Student: The target is an ImmA/IrrE family metallo-endopeptidase from an Acidimicrobiales bacterium: MTVTARHYLRDVGVWKVWRELRQRPHIDFALVDMPPGAPAAVYARRGDRAVVLIDRALPPAERLAALAHELVHDERGGSGHVDGMPPSLGDVVAREERRVDRIVAERLIPRDRLEQLVETRSEIEGHICPLVVAEEFGVPERVAHDALSMLLERRSA

The starting nanobody, numbered sequentially along its chain, is: EVQLVESGGGLVQPGGSLRLSCAASGGDSDLDEVGWFRQAPGKEREFVAAIWIRYGVTAYADSVKGRFTISADNSKNTAYLQMNSLKPEDTAVYYCAKNPGYRRYDWGQGTLVTVSS

Here is the predicted structure of the unmutated complex.
């Protein structure tokens, strides 16, 4: 059985975000030219349907992470995207964004695979750099940083 | 060649409201994506809001979320920016822009908004 074979980490561990999109026919997806200064990804819920727009200019790893982020928002009922929300709800929105970021990191960097990498590299280098994790899993460095931070938090006891 | 005309600017007190319009005419005047931008004297032009009309989706700069609303009327080839709870820092020339299929934008002449007591 080769389900956990390291040769597939780039494809399987980063995981099948585009397949997940295809499994959600209620989501309309497009790559668009975002105006300068606009968000790189936009999610909107319209009744039983949703729309995800992603900046065509994003590099592949950033595009993948942006799509994963919006799919998690969609799973959570469109969390954090409420038109007309008073500014006083900004803390609620910020907390939801942090929660979504954590979920994205766990899905793109499976914990068991991350633990294995950390154990291997700790024996050689004594620490792990987020860049190494990002390269291993084909994700942006910020996602790798989030995954490592969560792993270290769980181990501090 | 598409022509964009902004209107609706003026002088308003803090806390007041204005509605800007962006009317497209001429060549490829169908609205698909419209953005609003603003430029205060001595500052760089900054993004304010955008609408992707086909998808019915909007986006806003953080500084205006909850106060400004972009909308469009496809039958009139016109986009609107409703600006509520205006602040002195919203003072600027406001421009609308339309993307003609490249990362280049067709721009209007601008409309001045002044927020002052």
């Amino acid at each position: 059985m080769t389900v956990t074979a390291r040769h597939y980490l780039r494809d399987v561990g980063v995981w099948k975000v585009w397949r997940e999109l295809r499994q959600r026919p209620h989501i309309d997806f497009a790559l668009v030219d975002m105006p300068p200064g606009a968000p790189a990804a936009v999610y909107a819920r319209r009744g039983d349907r949703a729309v995800v727009l992603i900046d065509r200019a994003l590099p592949p790893a950033e595009r993948l992470a942006a799509l994963a982020h919006e799919l998690v928002h969609d799973e959570r009922g469109g969390s954090g995207h409420v038109d007309g929300m008073p500014p006083s709800l900004g803390d609620v929105v910020a907390r939801e964004e942090r929660r979504v970021d954590r979920i994205v990191a766990e899905r793109l960097i499976p914990r068991d695979r991350l633990e294995q990498l950390v154990e291997t590299r700790s024996e050689i280098e004594g620490h792990i750099c987020p860049l190494v994790v990002a390269e291993e899993f084909g994700v942006p460095e910020r996602v790798a940083h989030d995954a490592l931070s969560m792993l270290l938090e769980r181990r501090s006891a | 060649e598409v022509q964009l005309v902004e209107s609706g600017g003026g002088l308003v007190q803090p806390g007041g409201s204005l509605r800007l319009s962006c009317a497209a005419s001429g060549g490829d005047s169908d609205l698909d994506e419209v953005g609003w931008f603003r430029q205060a004297p001595g500052k760089e032009r900054e993004f304010v809001a955008a609408i992707w009309i086909r998808y019915g989706v909007t986006a806003y700069a953080d500084s205006v979320k909850g106060r400004f609303t972009i909308s469009a009327d496809n039958s009139k080839n016109t986009a609107y920016l409703q600006m509520n709870s205006l602040k002195p820092e919203d003072t600027a020339v406001y421009y609308c822009a339309k993307n003609p299929g490249y990362r280049r934008y067709d721009w209007g002449q601008g409309t001045l908004v002044t927020v002052s007591s």

Tutor: All structures here, and every gain or loss in binding, are computed rather than measured.

Student: Do phenylalanine in place of the binder's Trp52 and tryptophan in place of its Val57 make it less effective?

Tutor: Yes, far less, by prediction. In the parent, our running best, both CDR2 residues touch the target's Val42 and Leu53. Trp52 also covers target Val32, Met34 and Pro35, while Val57 reaches Ala44 and Val51. The variant has no reliable placement, perhaps because tryptophan crowds this hydrophobic patch.

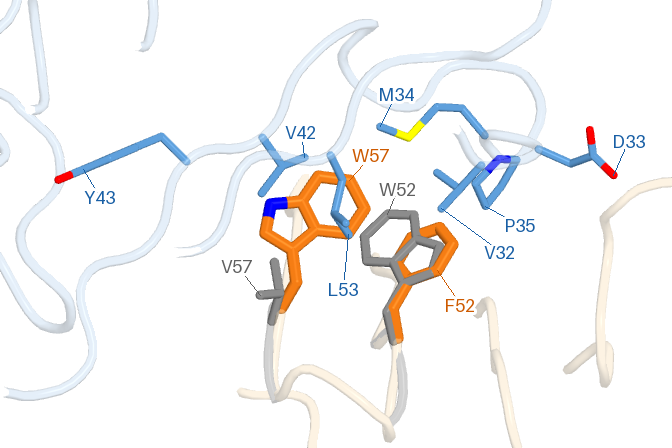
Phenylalanine at 52 and tryptophan at 57 are overlaid on the parent's pose near target Val32, Val42 and Leu53, with old side chains gray, new ones orange and target residues blue. Throughout, dashed lines are the polar contacts of just the one model drawn; the description keeps to bonds found in a majority of the models.

Student: Do lysine in place of Tyr102 and glycine in place of Arg103 weaken binding?

Tutor: No, predicted binding looks about the same, and the parent stays. In CDR3, either residue at 102 only grazes target Asp33, and neither at 103 makes a lasting contact, so there seems little to lose.

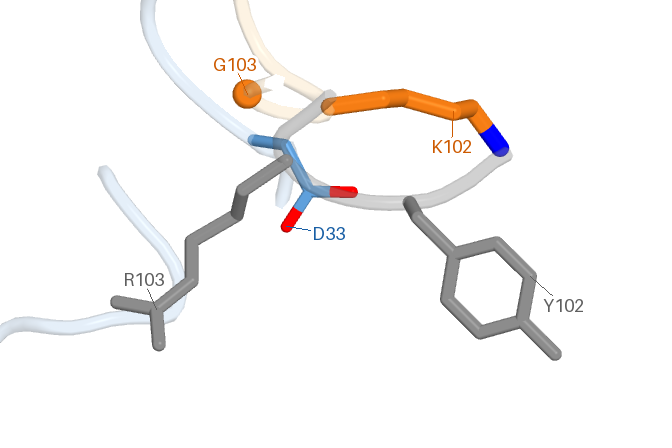
Lysine at 102 and glycine at 103 appear with target Asp33.

Student: With tyrosine in place of Val57 and tryptophan in place of Tyr102, would the binder lose grip?

Tutor: Yes, its modelled grip would loosen greatly, with no dependable pose. Another aromatic at 57 suggests crowding against the target's strands, though this round doesn't separate the changes.

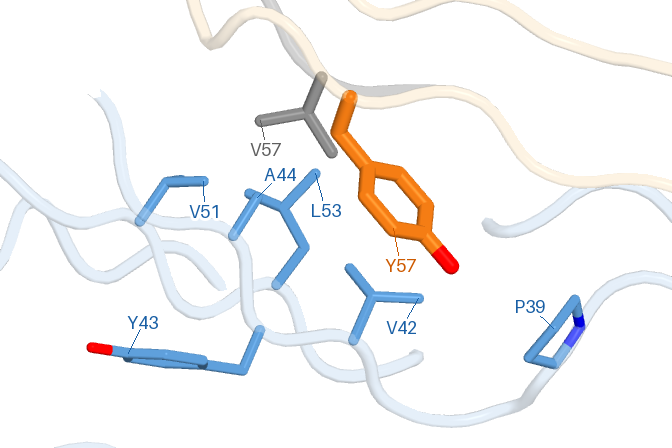
Tyrosine at 57 is shown with target Val42, Ala44, Val51 and Leu53.

Student: Could isoleucine in place of Trp52 and leucine in place of Tyr105 cost some grip?

Tutor: Yes, the predicted grip loosens sharply, and no convincing complex forms. The parent's Tyr105, in CDR3, lies against target Pro35 and Pro36. Aromatic faces suit proline rings, and branched side chains may be poor substitutes.

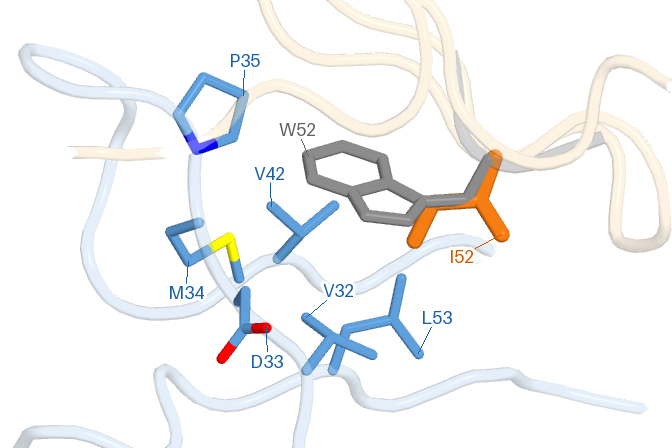
Isoleucine at 52 is overlaid on the parent's pose near target Val32, Met34 and Pro35.

Student: Do tyrosine in place of Trp52 and phenylalanine in place of Tyr105 leave binding unchanged?

Tutor: No, computed binding goes down. Tyr52 keeps target Met34, Pro35 and Leu53 but loses Val32 and Val42, and Phe105 leaves the prolines. The binder's Phe47 picks up target Pro39, apparently too little to compensate.

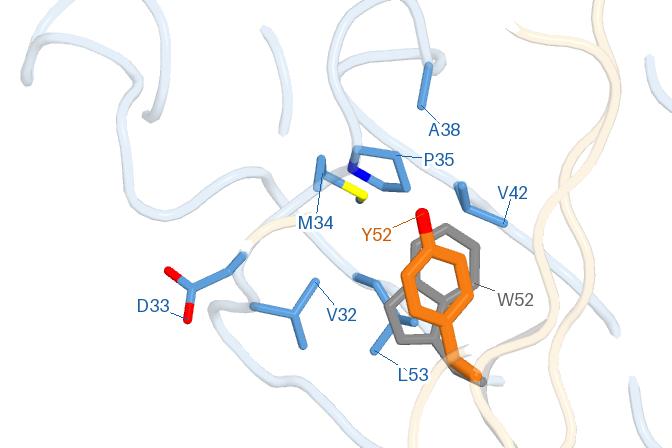
Tyrosine at 52 appears with target Val32, Met34, Pro35 and Leu53.

Student: Do lysine in place of Tyr55, tryptophan in place of Ala59 and leucine in place of Tyr105 make the binder less effective?

Tutor: Yes, much less in the prediction, which cannot place it reliably. In the parent's CDR2, Tyr55 rests on target Ala30 and Leu53, while Ala59 skims Pro39 and Val42. Charge on a nonpolar patch, bulk at 59 or the missing ring at 105 could each contribute.

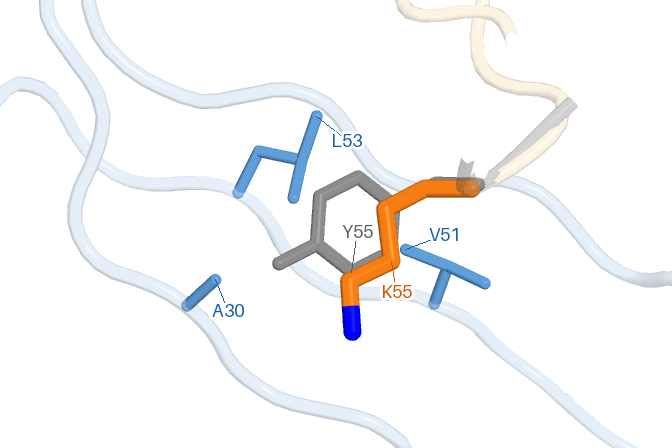
Lysine at 55 is overlaid on the parent's pose beside target Ala30, Val51 and Leu53.

Student: Do methionine in place of Tyr55 and isoleucine in place of Val57 weaken binding?

Tutor: Yes, predicted binding falls steeply, leaving no trustworthy pose. Both replacements are hydrophobic, so the surface around target Leu53 probably demands a particular shape too.

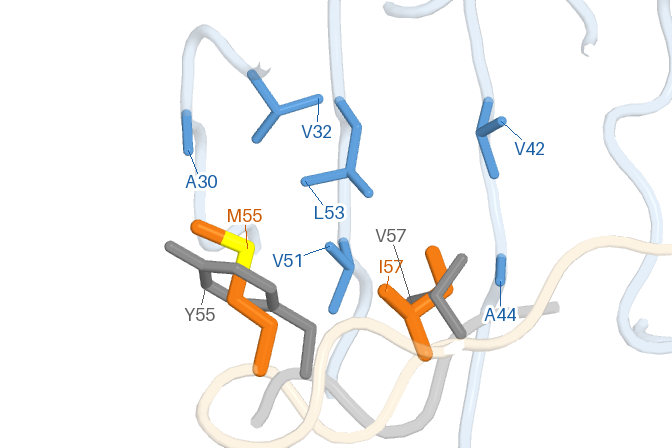
Methionine at 55 and isoleucine at 57 appear with target Ala30, Val42 and Leu53.

Student: With leucine in place of Gly56 and tryptophan in place of Tyr105, would the binder lose grip?

Tutor: No, its expected grip stays about the same, so the starting design remains the parent. Gly56's backbone hydrogen bond to target Arg46 gives way to a glancing contact, while binder Asn99 gains a hydrogen bond to target Asp33. Trp105 still covers target Pro35 and Pro36, as a broad ring might.

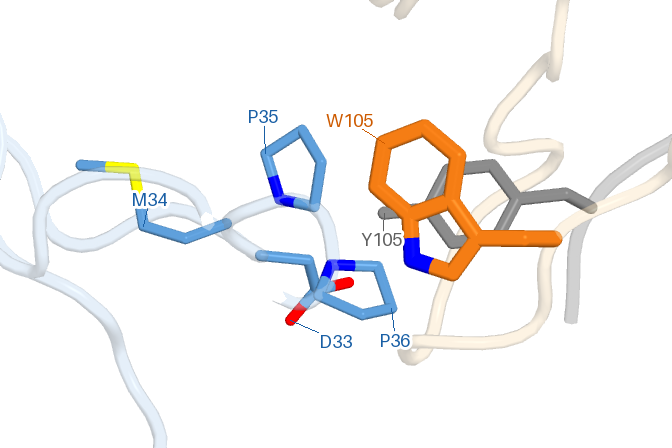
Tryptophan at 105 is shown with target Pro35 and Pro36.

Student: Could tyrosine in place of Trp52 and phenylalanine in place of Asn99 cost some grip?

Tutor: No, the predicted grip tightens, and both changes carry forward. Tyr52 lies against target Val32, Met34 and Leu53 and hydrogen-bonds to Asp33's backbone. Phe99 meets target Pro35, where asparagine had no stable contact. Target Pro36 trades the binder's Phe37 and Tyr105 for Arg103. Tyr52 was earlier part of a losing pair, so its value may depend on its companions.

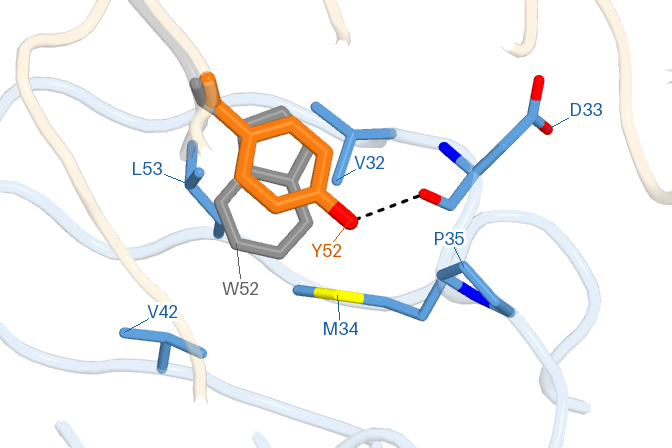
Tyrosine at 52 appears with target Val32, Asp33, Met34 and Leu53.

Student: Do histidine in place of Tyr52 and tyrosine in place of Gly101 leave binding unchanged?

Tutor: No, modelled binding drops heavily, and the pose becomes uncertain. Histidine is shorter and more polar, and may miss the backbone of target Asp33. Gly101 only brushes that residue, but may give CDR3 flexibility it needs.

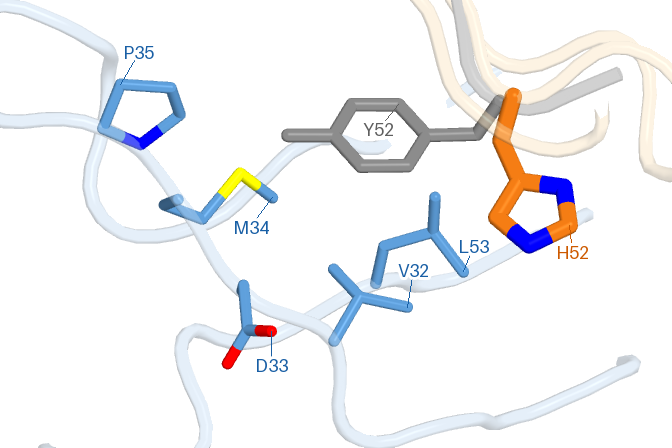
Histidine at 52 is overlaid on the parent's pose near target Val32, Asp33 and Leu53.

Student: Do glutamine in place of Tyr102 and lysine in place of Arg103 make the binder less effective?

Tutor: Yes, less effective, as predicted here. In this parent, Tyr102 touches target Asp33 and Ala57, and Arg103 touches Pro36. Neither replacement holds a contact, although lysine keeps the charge. Positions that were nearly idle at the start now seem to matter.

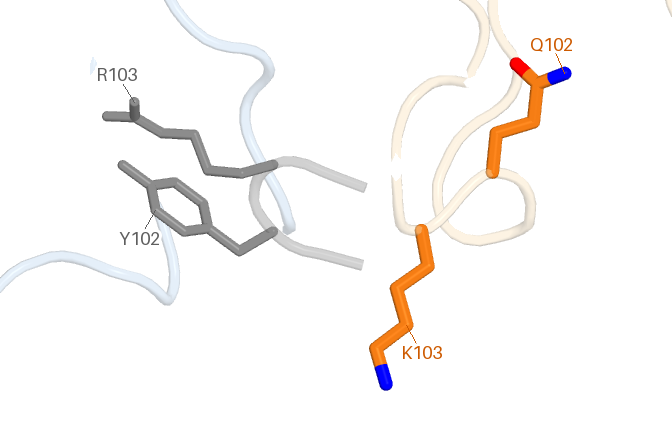
Glutamine at 102 and lysine at 103 are shown with the parent overlaid on the new pose.

Student: Do phenylalanine in place of Tyr55, aspartate in place of Gly56 and valine in place of Tyr102 weaken binding?

Tutor: No, they strengthen predicted binding, and all join the parent. Phe55 keeps target Ala30 and Leu53 and adds Val51. The backbone hydrogen bond to target Arg46 passes from position 55 to Asp56, which also forms a salt bridge with it. Val102 shifts to the target's Arg56. A charge pair beside nonpolar packing plausibly helps, but no change is isolated.

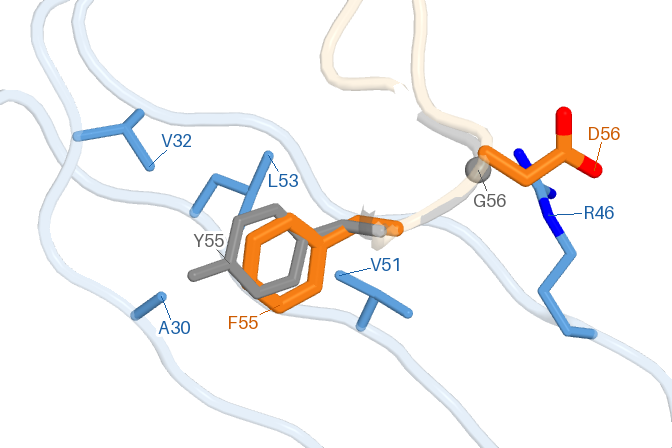
Phenylalanine at 55 and aspartate at 56 appear with target Ala30, Arg46, Val51 and Leu53.

Student: With glutamine in place of the binder's Glu33 and leucine in place of Pro100, would it lose grip?

Tutor: No, its computed grip would tighten, and both are kept. The contacts don't explain this: in CDR1, Glu33 rested on target Val32, Gln33 merely grazes Val32 and Asp33, and position 100 has no steady partner either way. Removing a negative charge near target Asp33 might help, as might reshaping CDR3.

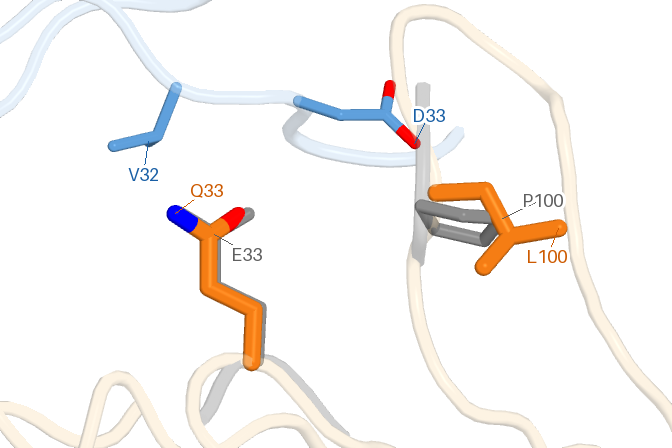
Glutamine at 33 and leucine at 100 are shown with target Val32 and Asp33.

Student: Could methionine in place of Arg103 and histidine in place of Tyr105 cost some grip?

Tutor: Yes, the predicted grip loosens drastically, with no credible pose. In the current parent, Arg103 forms salt bridges with target Asp33 and Asp55, hydrogen-bonds through its backbone to Asp33, bonds to Met34's backbone, and lies along Pro35 and Pro36. Tyr105 hydrogen-bonds to target Asp33 and touches Pro35. Uncharged methionine cannot supply those bridges, a likely part of the loss.

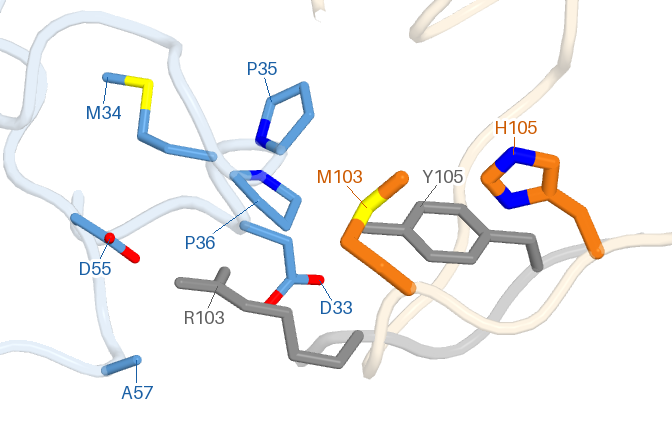
Methionine at 103 and histidine at 105 appear with target Asp33, Pro35 and Asp55.

Student: Do phenylalanine in place of Tyr52 and tyrosine in place of Val102 leave binding unchanged?

Tutor: No, modelled binding goes down. Phe52 keeps nonpolar contacts but has no hydroxyl for the backbone of target Asp33. Tyr102 gives up valine's contacts with target Arg56 and Ala57, and its backbone bonds to Asp33. Meanwhile Arg103 loses target Asp33 and Pro35, suggesting that changes can hurt by disturbing a neighbour.

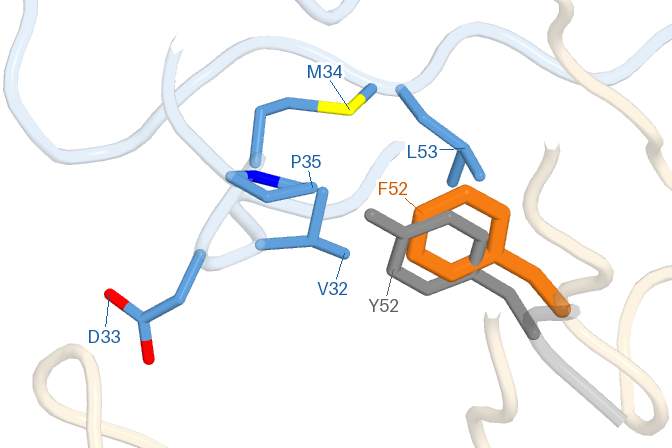
Phenylalanine at 52 is shown with target Val32, Asp33, Met34 and Leu53.

Student: Do tryptophan in place of Tyr52, tyrosine in place of Phe55 and proline in place of Val57 make the binder less effective?

Tutor: Yes, far less by prediction, with no settled placement. Both aromatics were tolerated in the starting design, so suspicion falls on proline. It could distort the backbone where Val57 meets target Val42, Val51 and Leu53.

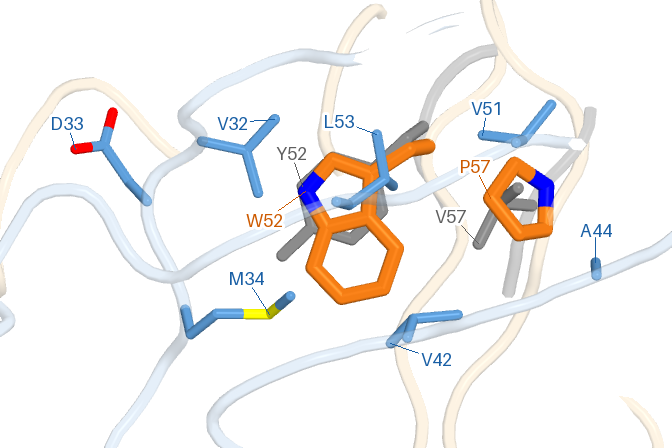
Tryptophan at 52 and proline at 57 appear with target Val32, Val42, Val51 and Leu53.

Student: Do serine in place of Arg103 and aspartate in place of Tyr105 weaken binding?

Tutor: Yes, predicted binding weakens greatly. Neither new residue stays in touch with the target, and Val102 loses target Arg56 and Ala57. Serine lacks arginine's reach and charge, while aspartate may repel target Asp33.

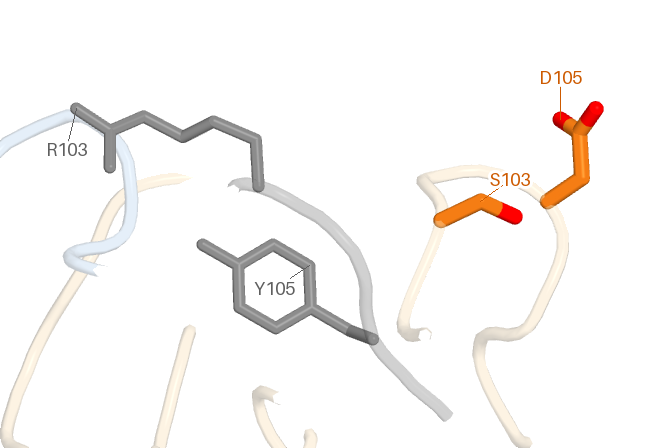
Serine at 103 and aspartate at 105 are shown with the parent overlaid on the new pose.

Student: With tryptophan in place of Tyr52, alanine in place of Val102 and glycine in place of Arg103, would the binder lose grip?

Tutor: Yes, its expected grip would loosen severely. Trp52 covers target Val32, Met34, Pro35 and Leu53, and Ala102's backbone bonds to Asp33. But positions 52 and 105 lose their hydrogen bonds to that aspartate, and Arg103's network disappears. Glycine at 103 was tolerated earlier, probably because arginine was not yet engaged.

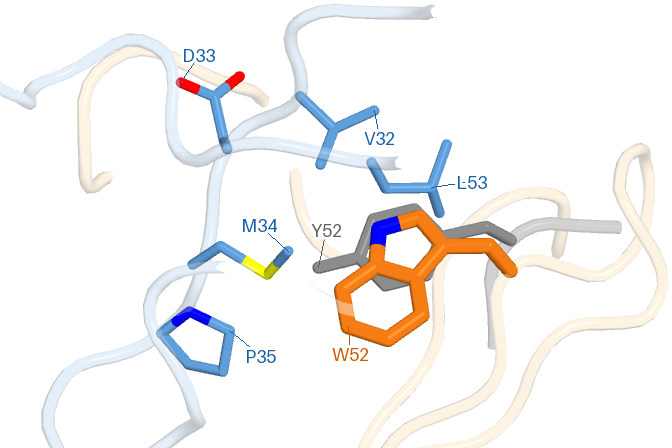
Tryptophan at 52 appears with target Val32, Met34, Pro35 and Leu53.

Student: Which design comes out best?

Tutor: The one carrying Gln33, Tyr52, Phe55, Asp56, Phe99, Leu100 and Val102. It is predicted to bind far better than the start, with a confidently modelled interface: EVQLVESGGGLVQPGGSLRLSCAASGGDSDLDQVGWFRQAPGKEREFVAAIYIRFDVTAYADSVKGRFTISADNSKNTAYLQMNSLKPEDTAVYYCAKFLGVRRYDWGQGTLVTVSS

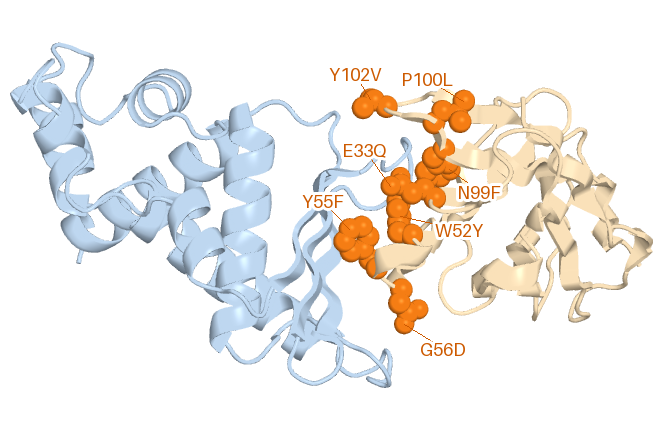
The final complex shows the target in pale blue and the binder in pale orange, with side chains that differ from the start as orange spheres.

Student: What does this target want from a binder?

Tutor: The predictions favor closely fitted nonpolar side chains on its strands around Leu53, supplied by the binder's Tyr52, Phe55 and compact Val57. They favor aromatic rings around target Pro35, from framework Phe37 and Phe47 and from CDR3's Phe99 and Tyr105, with Val102 against target Arg56 and Ala57.

Polar partners complete the fit: aspartate at 56 for target Arg46, arginine at 103 for target Asp33 and Asp55, and tyrosines at 52 and 105 to hydrogen-bond with Asp33. Since the changes came in groups, individual preferences are inferences, but the predictions argue against larger residues or proline at 57, losing the ring at 52, 55 or 105, and replacing Tyr52 or Arg103 once their polar contacts have formed.